The starting design is a nanobody that sits against the strands and adjoining loops of its target, a DUF1579 domain-containing protein from Acidobacteriota. All structures and binding effects described here are computed, not measured in a laboratory.

Target sequence: MKIQLIVANMLLAALTVQAGGPKVERSNDAAAFARLKTLVGEWEADTRMGKAHLSYELIAGGTALVEKESTEKMPAMLTVYHLDGQRLLLTHYCMAGNQPRMQARAFNTESGELEFQFLDATNLANPGAGHMQSAKFRFVDNDHLATEWEFYENSQRKMTETAQYTRVR

Starting nanobody: EVQLVESGGGLVQPGGSLRLSCAASGRTSIIFVMGWFRQAPGQEREFVALIVIASGYTDYSDSAKGRFTISRDNAKNTVYLQMNSLKPEDTGVYFCAAFPGFMPSAAYWGQGTQVTVSS

Folding the sequences together gives this model.
Amino acid sequence: MKIQLIVANMLLAALTVQAGGPKVERSNDAAAFARLKTLVGEWEADTRMGKAHLSYELIAGGTALVEKESTEKMPAMLTVYHLDGQRLLLTHYCMAGNQPRMQARAFNTESGELEFQFLDATNLANPGAGHMQSAKFRFVDNDHLATEWEFYENSQRKMTETAQYTRVR
Amino acid sequence: EVQLVESGGGLVQPGGSLRLSCAASGRTSIIFVMGWFRQAPGQEREFVALIVIASGYTDYSDSAKGRFTISRDNAKNTVYLQMNSLKPEDTGVYFCAAFPGFMPSAAYWGQGTQVTVSS
């Protein structure tokens, strides 16, 4: 009886080591990055202020994807995507004056839905300061992309921006 | 919601100066960019100047460069357009705009202020 308790405690220690194994929820991040790389090219969406443009270009020998977003009337913004081991990350260079980083949380290959959620940011004046909190992509087909970006302040959603892009090259 | 209140329009002779003001109120934290647009009779609304609120970066139309200066007072949530060396071609209604986020799909506009440059 006392020996069984000692063996059980040793087995619990071994079980705690086994419980520290990698989680399965990230099995799709490399597939998500491969899907993002198919966006290379030029895209347009109609807005009330004219056309918005996206371009996607591979850099650093194909290890990073650069998204440039612009309109005729607004300064450009960049978003850079890369794999950090098994994690798909983005960094967004925002007109709000800060640089959110986000991590892919879900990629559904059937629906073509990819979701990023906030990790941290540079130039965030305090934890409640306004920043982009999430980015969602739906790969409708090879030539149609839907996007959704959410802006938060003080842990509350203040704005959602959506766009429907069509490939032009 | 965001409200924009413009002031400073009027009648001025060629070569004169005007200073426009635009005060923003309400949900000003979602405003990334503010700017000025103008519309002459029978023409489309055209870009004049913009300012990025967080950084102070500015840009101008070709017709405004060297004559117009956009500035901000973030403590007052106000932007200004100093217009110097005014020409008859500058005549029109000047609109303040506030742009939430990076997409202009939900821009907020002021009511406009008339600027008339004539002898």
């Amino acid at each position: 009886m006392k020996i069984q308790l000692i063996v059980a405690n040793m087995l619990l220690a071994a079980l705690t080591v086994q419980a520290g194994g990698p989680k399965v929820e990230r099995s799709n991040d490399a597939a998500a990055f491969a899907r993002l790389k198919t966006l290379v090219g030029e895209w347009e969406a109609d807005t009330r202020m004219g056309k918005a443009h996206l371009s996607y270009e591979l850099i650093a020998g194909g290890t990073a994807l650069v998204e440039k977003e612009s309109t005729e009337k607004m300064p450009a913004m960049l978003t850079v995507y890369h794999l950090d081991g098994q994690r798909l990350l983005l960094t967004h260079y925002c007109m709000a004056g800060n640089q959110p980083r986000m991590q892919a949380r879900a990629f559904n290959t059937e629906s073509g839905e990819l979701e990023f959620q906030f990790l941290d940011a540079t130039n965030l004046a305090n934890p409640g300061a306004g920043h982009m909190q999430s980015a969602k992509f739906r790969f409708v087909d090879n030539d149609h992309l839907a996007t959704e970006w959410e802006f938060y302040e003080n842990s509350q959603r203040k704005m959602t921006e959506t766009a429907q892009y069509t490939r032009v090259r | 919601e965001v409200q924009l209140v413009e002031s400073g329009g009027g009648l001025v002779q060629p070569g004169g100066s005007l200073r426009l003001s635009c005060a923003a109120s309400g949900r000003t934290s979602i405003i990334f960019v503010m700017g000025w647009f103008r519309q002459a009779p029978g023409q489309e609304r055209e870009f004049v100047a913009l300012i990025v609120i967080a950084s102070g970066y500015t840009d101008y139309s070709d017709s405004a460069k060297g004559r117009f200066t956009i500035s901000r007072d973030n403590a007052k949530n106000t932007v200004y357009l100093q217009m110097n060396s005014l020409k008859p071609e500058d005549t029109g209604v000047y609109f303040c705009a506030a742009f939430p986020g990076f997409m202009p799909s939900a821009a907020y506009w002021g009511q406009g202020t008339q600027v008339t440059v004539s002898s």

Numbering runs sequentially along each chain, without an antibody scheme. The binder's CDR1 loop meets target F151, E153 and K158, and joins CDR2 against target M95 and A96. CDR3 covers a methionine-rich stretch of the target that also holds the acidic E69 and E161. Each trial makes substitutions in the parent, the best binder so far, and is compared with it.

## Trial 1

What does adding a hydroxyl in CDR3 with F102Y do?

Prediction: F102Y raises predicted affinity and is kept. Phenylalanine lies against target E69, M77, M132, W149 and E161. Tyrosine shifts toward target M74 and hydrogen-bonds to the backbone of E69 and P75, while its own backbone bonds to target E161. These polar links may explain the gain.

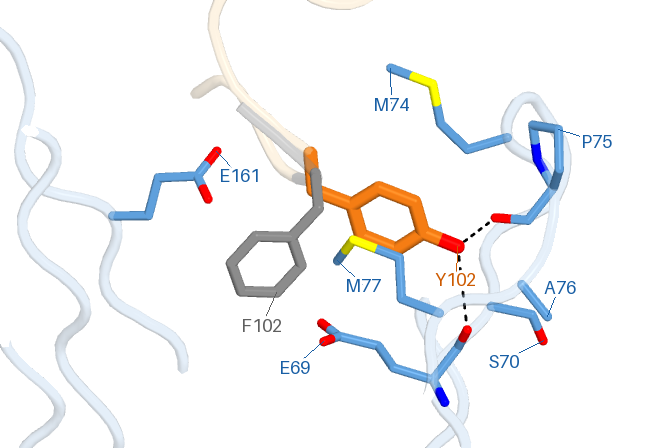
F102Y is shown with the old side chain in gray, the new in orange, and target residues including E69, P75 and E161 in blue. The close-ups each come from a single predicted structure, whose polar contacts are dashed; the description keeps to bonds found in a majority of the models.

## Trial 2

How does P100I+P104R, replacing both CDR3 prolines, fare?

Prediction: Predicted affinity falls. I100 rests on target M159, which proline only grazes. Position 104 leaves target M49 for a salt bridge with E69 and bonds to the backbone of E69 and P75. Binder Y102 loses its bond to that E69 backbone and gains one to target E67. Neither substitution can be blamed alone.

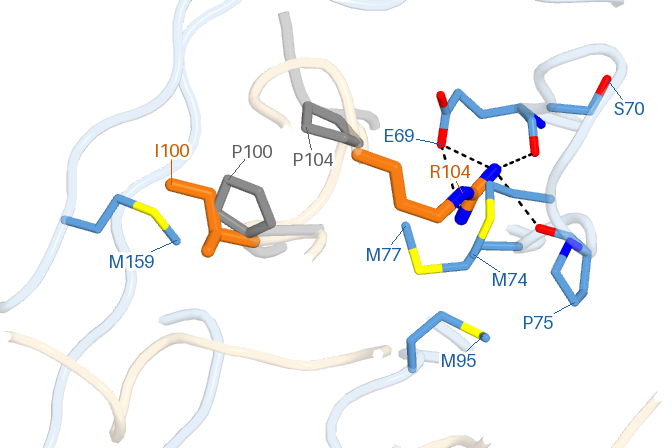
P100I+P104R is shown near target E69, P75 and M159, with the old binder laid onto the new pose.

## Trial 3

What if the same prolines change through P100G+P104L?

Prediction: Predicted affinity increases, and both substitutions carry forward. G100 stays at the fringe of target M159 and E161, while position 104 trades target M49 for M74. Binder Y102 again gives up the target's E69 backbone for E67 and H92. A freer loop or leucine's nonpolar fit could be responsible.

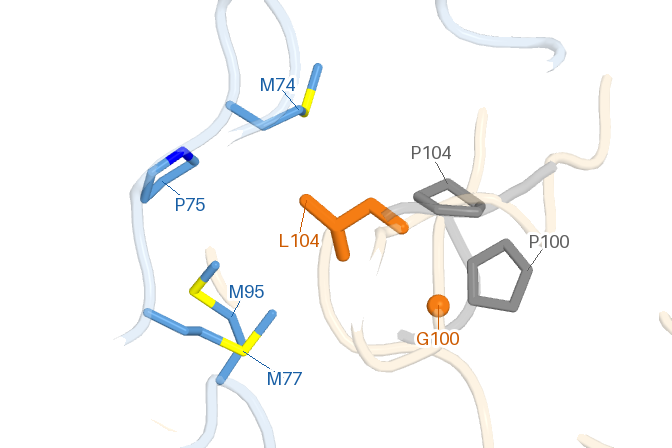
P100G+P104L appears beside target M74, M77 and M95, with the old binder overlaid on the new pose.

## Trial 4

What follows from a long, flexible side chain, G100M?

Prediction: G100M lowers predicted affinity. Methionine settles on target M159, which glycine hardly reaches, and binder M103 gains contacts too. These additions do not explain the loss, which may reflect a loop shape that favors glycine.

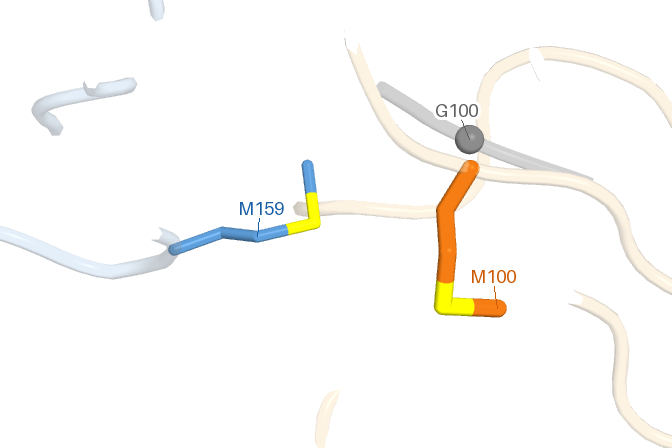
G100M is drawn with target M159.

## Trial 5

How does S105L, a polar-to-nonpolar change in CDR3, play out?

Prediction: Predicted affinity rises, so S105L joins the parent. Serine hydrogen-bonds to target E161. Leucine bonds to it through the backbone and packs against both it and target T47, plausibly burying more surface. Binder Y102 also gains a hydrogen bond to target T79.

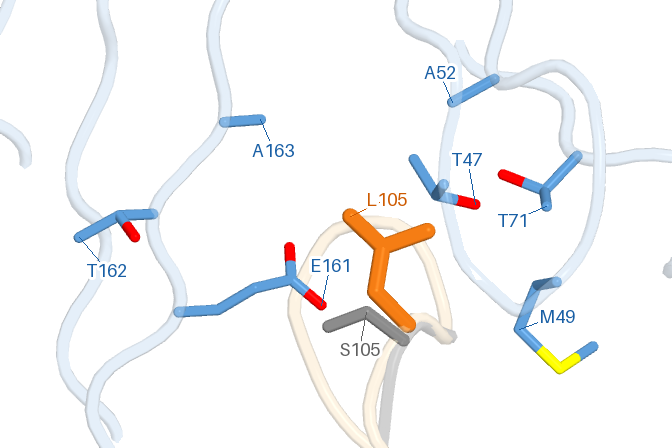
S105L is shown among target T47, A52 and E161.

## Trial 6

What happens when F99R+Y102R swaps CDR3 aromatics for positive charges?

Prediction: The pair decreases predicted affinity. R102 replaces tyrosine's hydrogen bonds to target E67, E69 and T79 with salt bridges to the glutamates. R99 keeps phenylalanine's neighbors, target M49 and M74. A charge may suit those methionines poorly, but this trial cannot separate the substitutions.

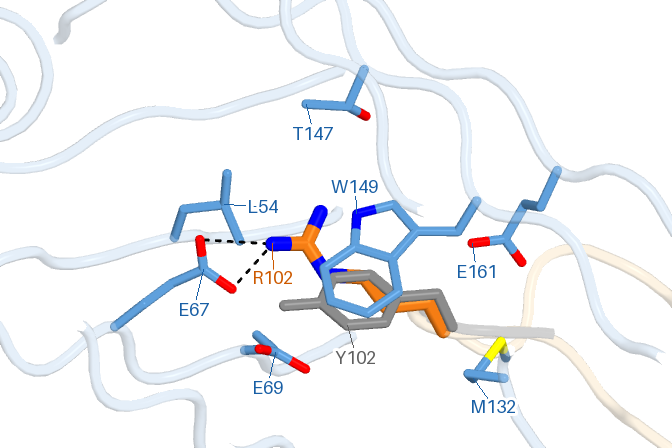
Y102R is drawn with target E67, E69 and W149.

## Trial 7

What does a branched side chain do in G100L?

Prediction: With G100L, predicted affinity falls. Leucine makes fuller contact with target M159 than glycine does, but binder I30 loses that same partner and binder M103 loses its backbone bond to target T71. As with methionine, the loop may miss glycine's flexibility.

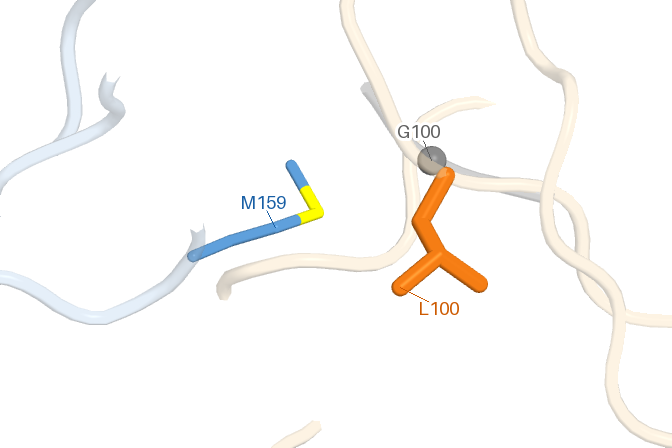
G100L appears next to target M159.

## Trial 8

How does V52N+G101S, adding polar groups to CDR2 and CDR3, fare?

Prediction: Predicted affinity falls steeply. N52 exchanges valine's packing on target M95 for a bond to its backbone. S101 hydrogen-bonds to target E161, which glycine only brushes, and binder F32 loses target C94 and M132. Disturbed packing may outweigh the new bonds, and either substitution could be the cause.

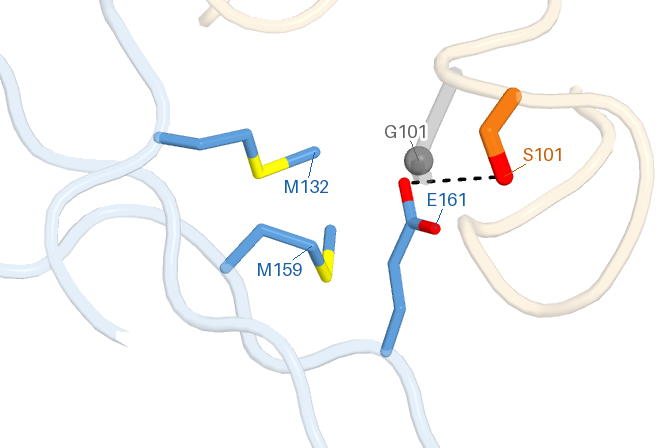
G101S is shown with target M132, M159 and E161.

## Trial 9

What if Y102F now removes the hydroxyl?

Prediction: Predicted affinity is about the same, and the parent keeps tyrosine. The hydrogen bonds to target E67, E69 and T79 vanish, but the ring still lies against E69, H92 and W149, and the backbone bond to target E161 remains. In this remodelled loop, the hydroxyl seems dispensable.

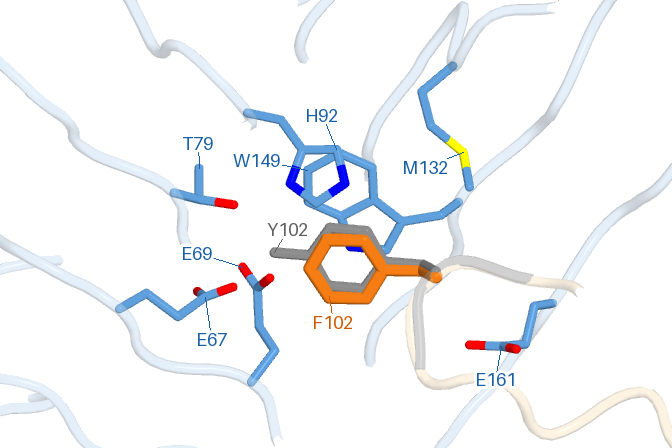
Y102F sits among target E67, E69, T79, H92 and W149.

## Trial 10

What does Y102R do on its own?

Prediction: Y102R leaves predicted affinity roughly level and is not adopted. Arginine retains tyrosine's packing and backbone bond, with salt bridges to target E67 and E69 replacing the hydroxyl's bonds. This points to F99R as the likely liability in trial 6.

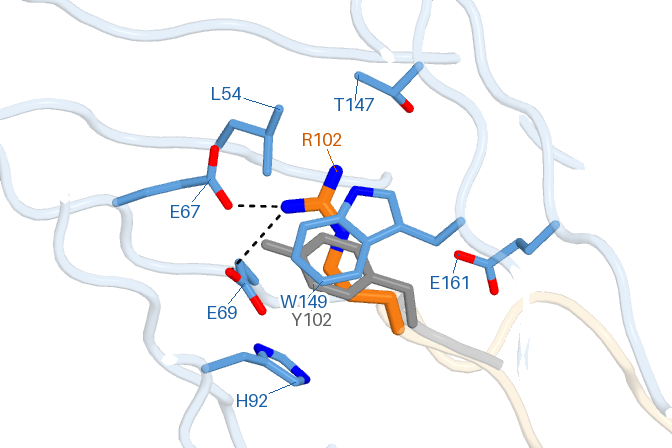
Y102R is shown beside target E67, E69, H92 and W149.

## Trial 11

What comes of enlarging two small CDR3 residues with G100L+A107V?

Prediction: Predicted affinity decreases. Valine touches target M49 as alanine does, and L100, like glycine, only skims target M159 and E161. Binder L104 loses target M77. G100L is unfavorable alone, so valine's own effect is unclear.

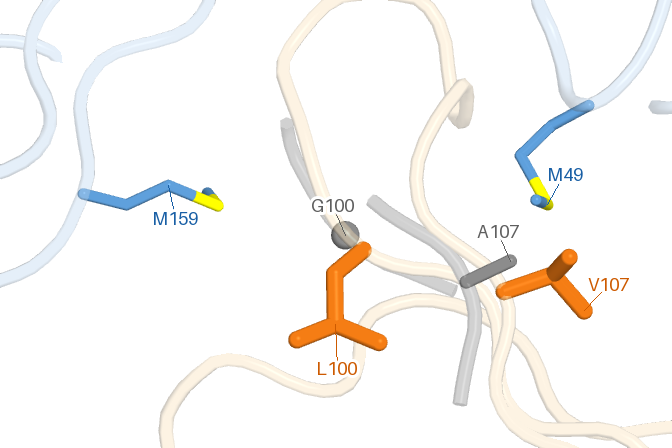
G100L+A107V is drawn with target M49 and M159.

## Trial 12

Does trimming a CDR3 methyl group with A106G matter?

Prediction: Predicted affinity hardly moves, and alanine stays. Alanine is marginally in reach of target M159 and E161, and glycine only of E161, so the methyl probably contributes little.

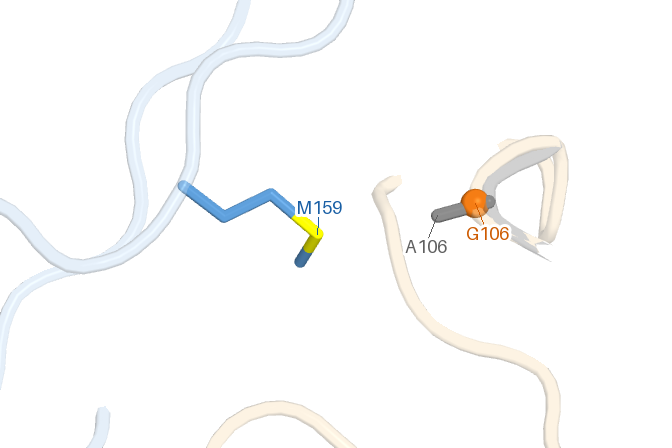
A106G appears near target M159.

## Trial 13

How does the aromatic substitution L105Y fare?

Prediction: L105Y decreases predicted affinity. Tyrosine keeps leucine's packing partners, adds target A52 and A163, and hydrogen-bonds to target Y165. However, its backbone bond to target E161 disappears, as does binder M103's to target T71. The larger ring may pull the loop's backbone out of place.

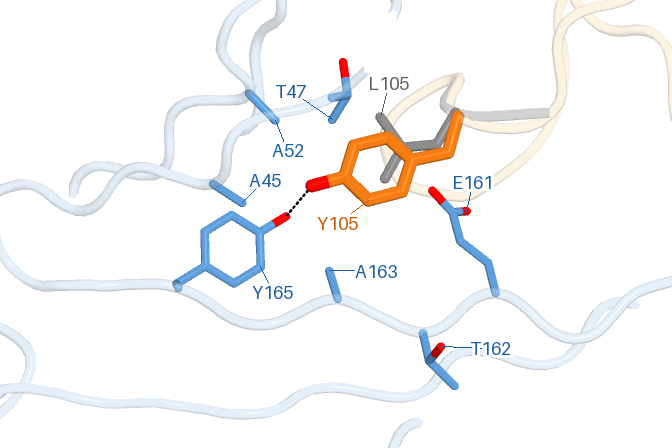
L105Y is shown with target T47, A52, E161, A163 and Y165.

## Trial 14

What is the effect of introducing an amide with G101N?

Prediction: There is a large fall in predicted affinity. Asparagine packs against and hydrogen-bonds to target E161, where glycine makes scant contact. Meanwhile binder F32, Y102 and M103 lose contacts with target C94, T79 and L54, respectively, suggesting that a side chain here unsettles its neighbors.

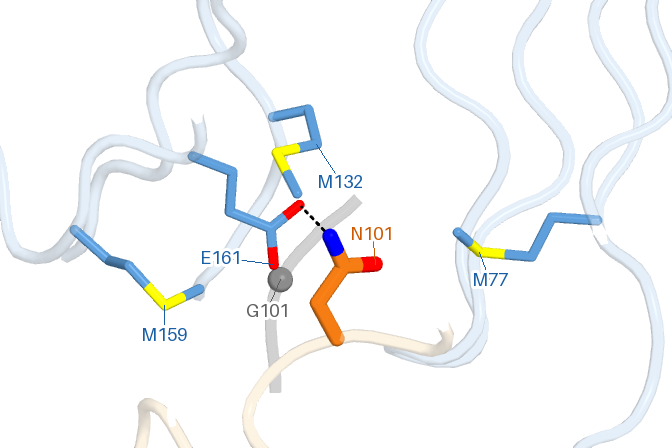
G101N is drawn among target M77, M132, M159 and E161.

## Trial 15

What happens when F99V shrinks a nonpolar CDR3 side chain?

Prediction: Predicted affinity falls. Phenylalanine spans target M49 and M74, whereas valine reaches only M74, and binder M103 loses its backbone bond to target T71. Aromatic rings pack well against methionine sulfur, which may be why neither valine nor arginine appears to serve as well.

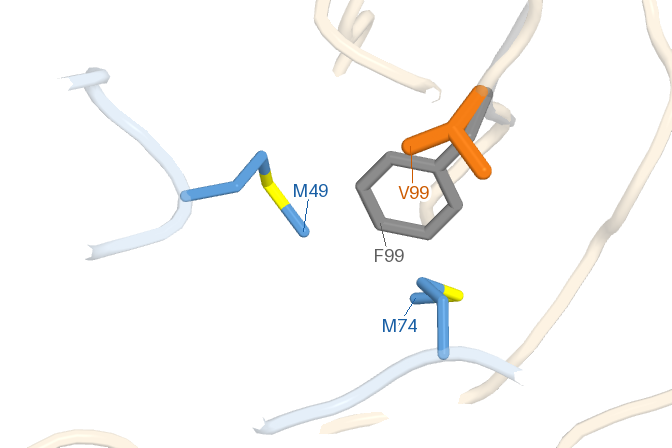
F99V is shown with target M49 and M74.

## Trial 16

What does removing a CDR1 charge with R27I change?

Prediction: Predicted affinity holds about steady, so the parent retains arginine. Isoleucine still leans on target K158 but lacks arginine's hydrogen bond to its backbone. That bond appears to add little.

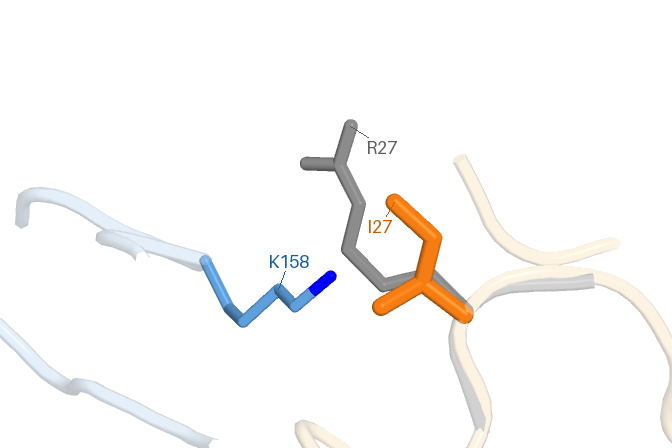
R27I appears beside target K158.

## Trial 17

How does G101R, a positive charge near the target's glutamates, play out?

Prediction: Predicted affinity decreases sharply. Unlike glycine, arginine forms a salt bridge with target E69, bonds to H92 and lies against W149. The pose shifts, and binder Y102 loses its bonds to target E67, E69 and T79. Since Y102F sheds those bonds harmlessly, crowding or backbone strain is the likelier cause, which also fits serine and asparagine here.

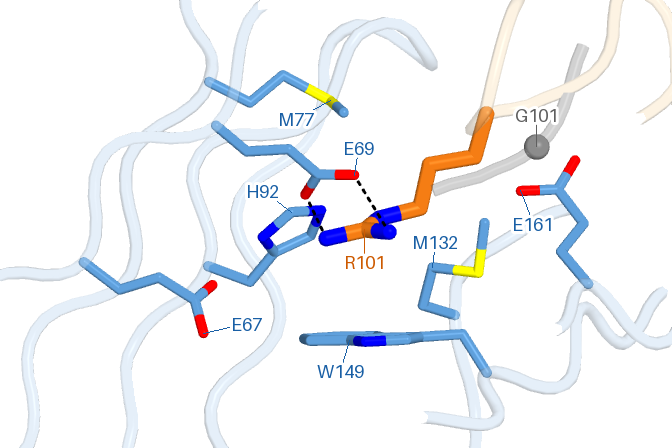
G101R is shown among target E69, H92, W149 and E161.

## Trial 18

What if F32M replaces a CDR1 ring with a flexible chain?

Prediction: Predicted affinity is essentially unchanged, and phenylalanine stays. Methionine keeps target C94, M95, A96 and F151 but loses M132, which binder Y102 picks up. Nonpolar bulk seems sufficient here.

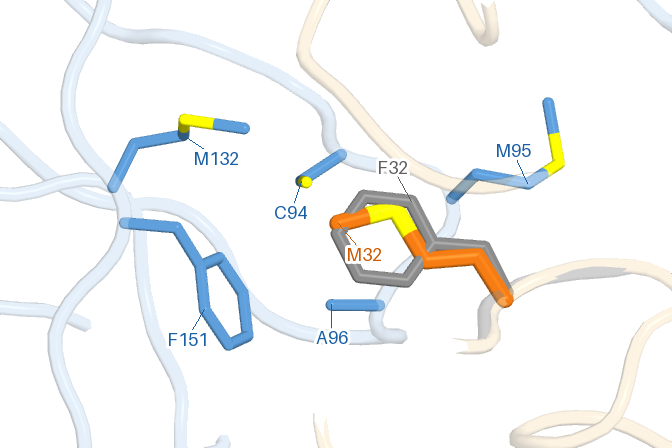
F32M is drawn with target C94, M95, A96, M132 and F151.

## The final design

The best design is the parent formed in trial 5, carrying P100G+F102Y+P104L+S105L. Its predicted affinity is far above that of the start, and its interface is modelled with confidence.

Final nanobody: EVQLVESGGGLVQPGGSLRLSCAASGRTSIIFVMGWFRQAPGQEREFVALIVIASGYTDYSDSAKGRFTISRDNAKNTVYLQMNSLKPEDTGVYFCAAFGGYMLLAAYWGQGTQVTVSS

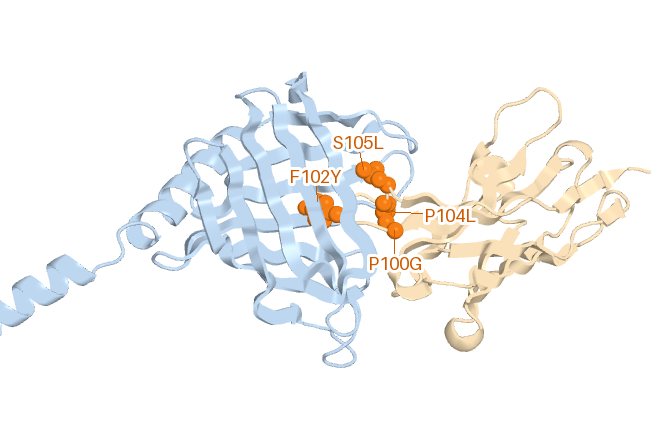
The final complex shows the target in pale blue and the binder in pale orange, with side chains that differ from the start as orange spheres.

The predictions favor a binder whose CDR3 combines nonpolar packing with backbone hydrogen bonds. Binder F99 spans target M49 and M74, and binder L104 sits among target M74, M77 and M95. The backbones of binder Y102, M103 and L105 all bond to target E161, and leucine suits position 105 better than serine or tyrosine. In this loop, position 102 accepts tyrosine, phenylalanine or arginine, each large enough to reach target H92 and W149. In CDR1, phenylalanine or methionine at 32 covers the patch around target M95, and position 27 needs no charge.

Above all, the predictions favor keeping glycine at binder position 101, and they prefer it at 100 too. They argue against a small or, probably, a charged residue at 99, and against side chains that gain contacts at the expense of the loop's backbone bonds.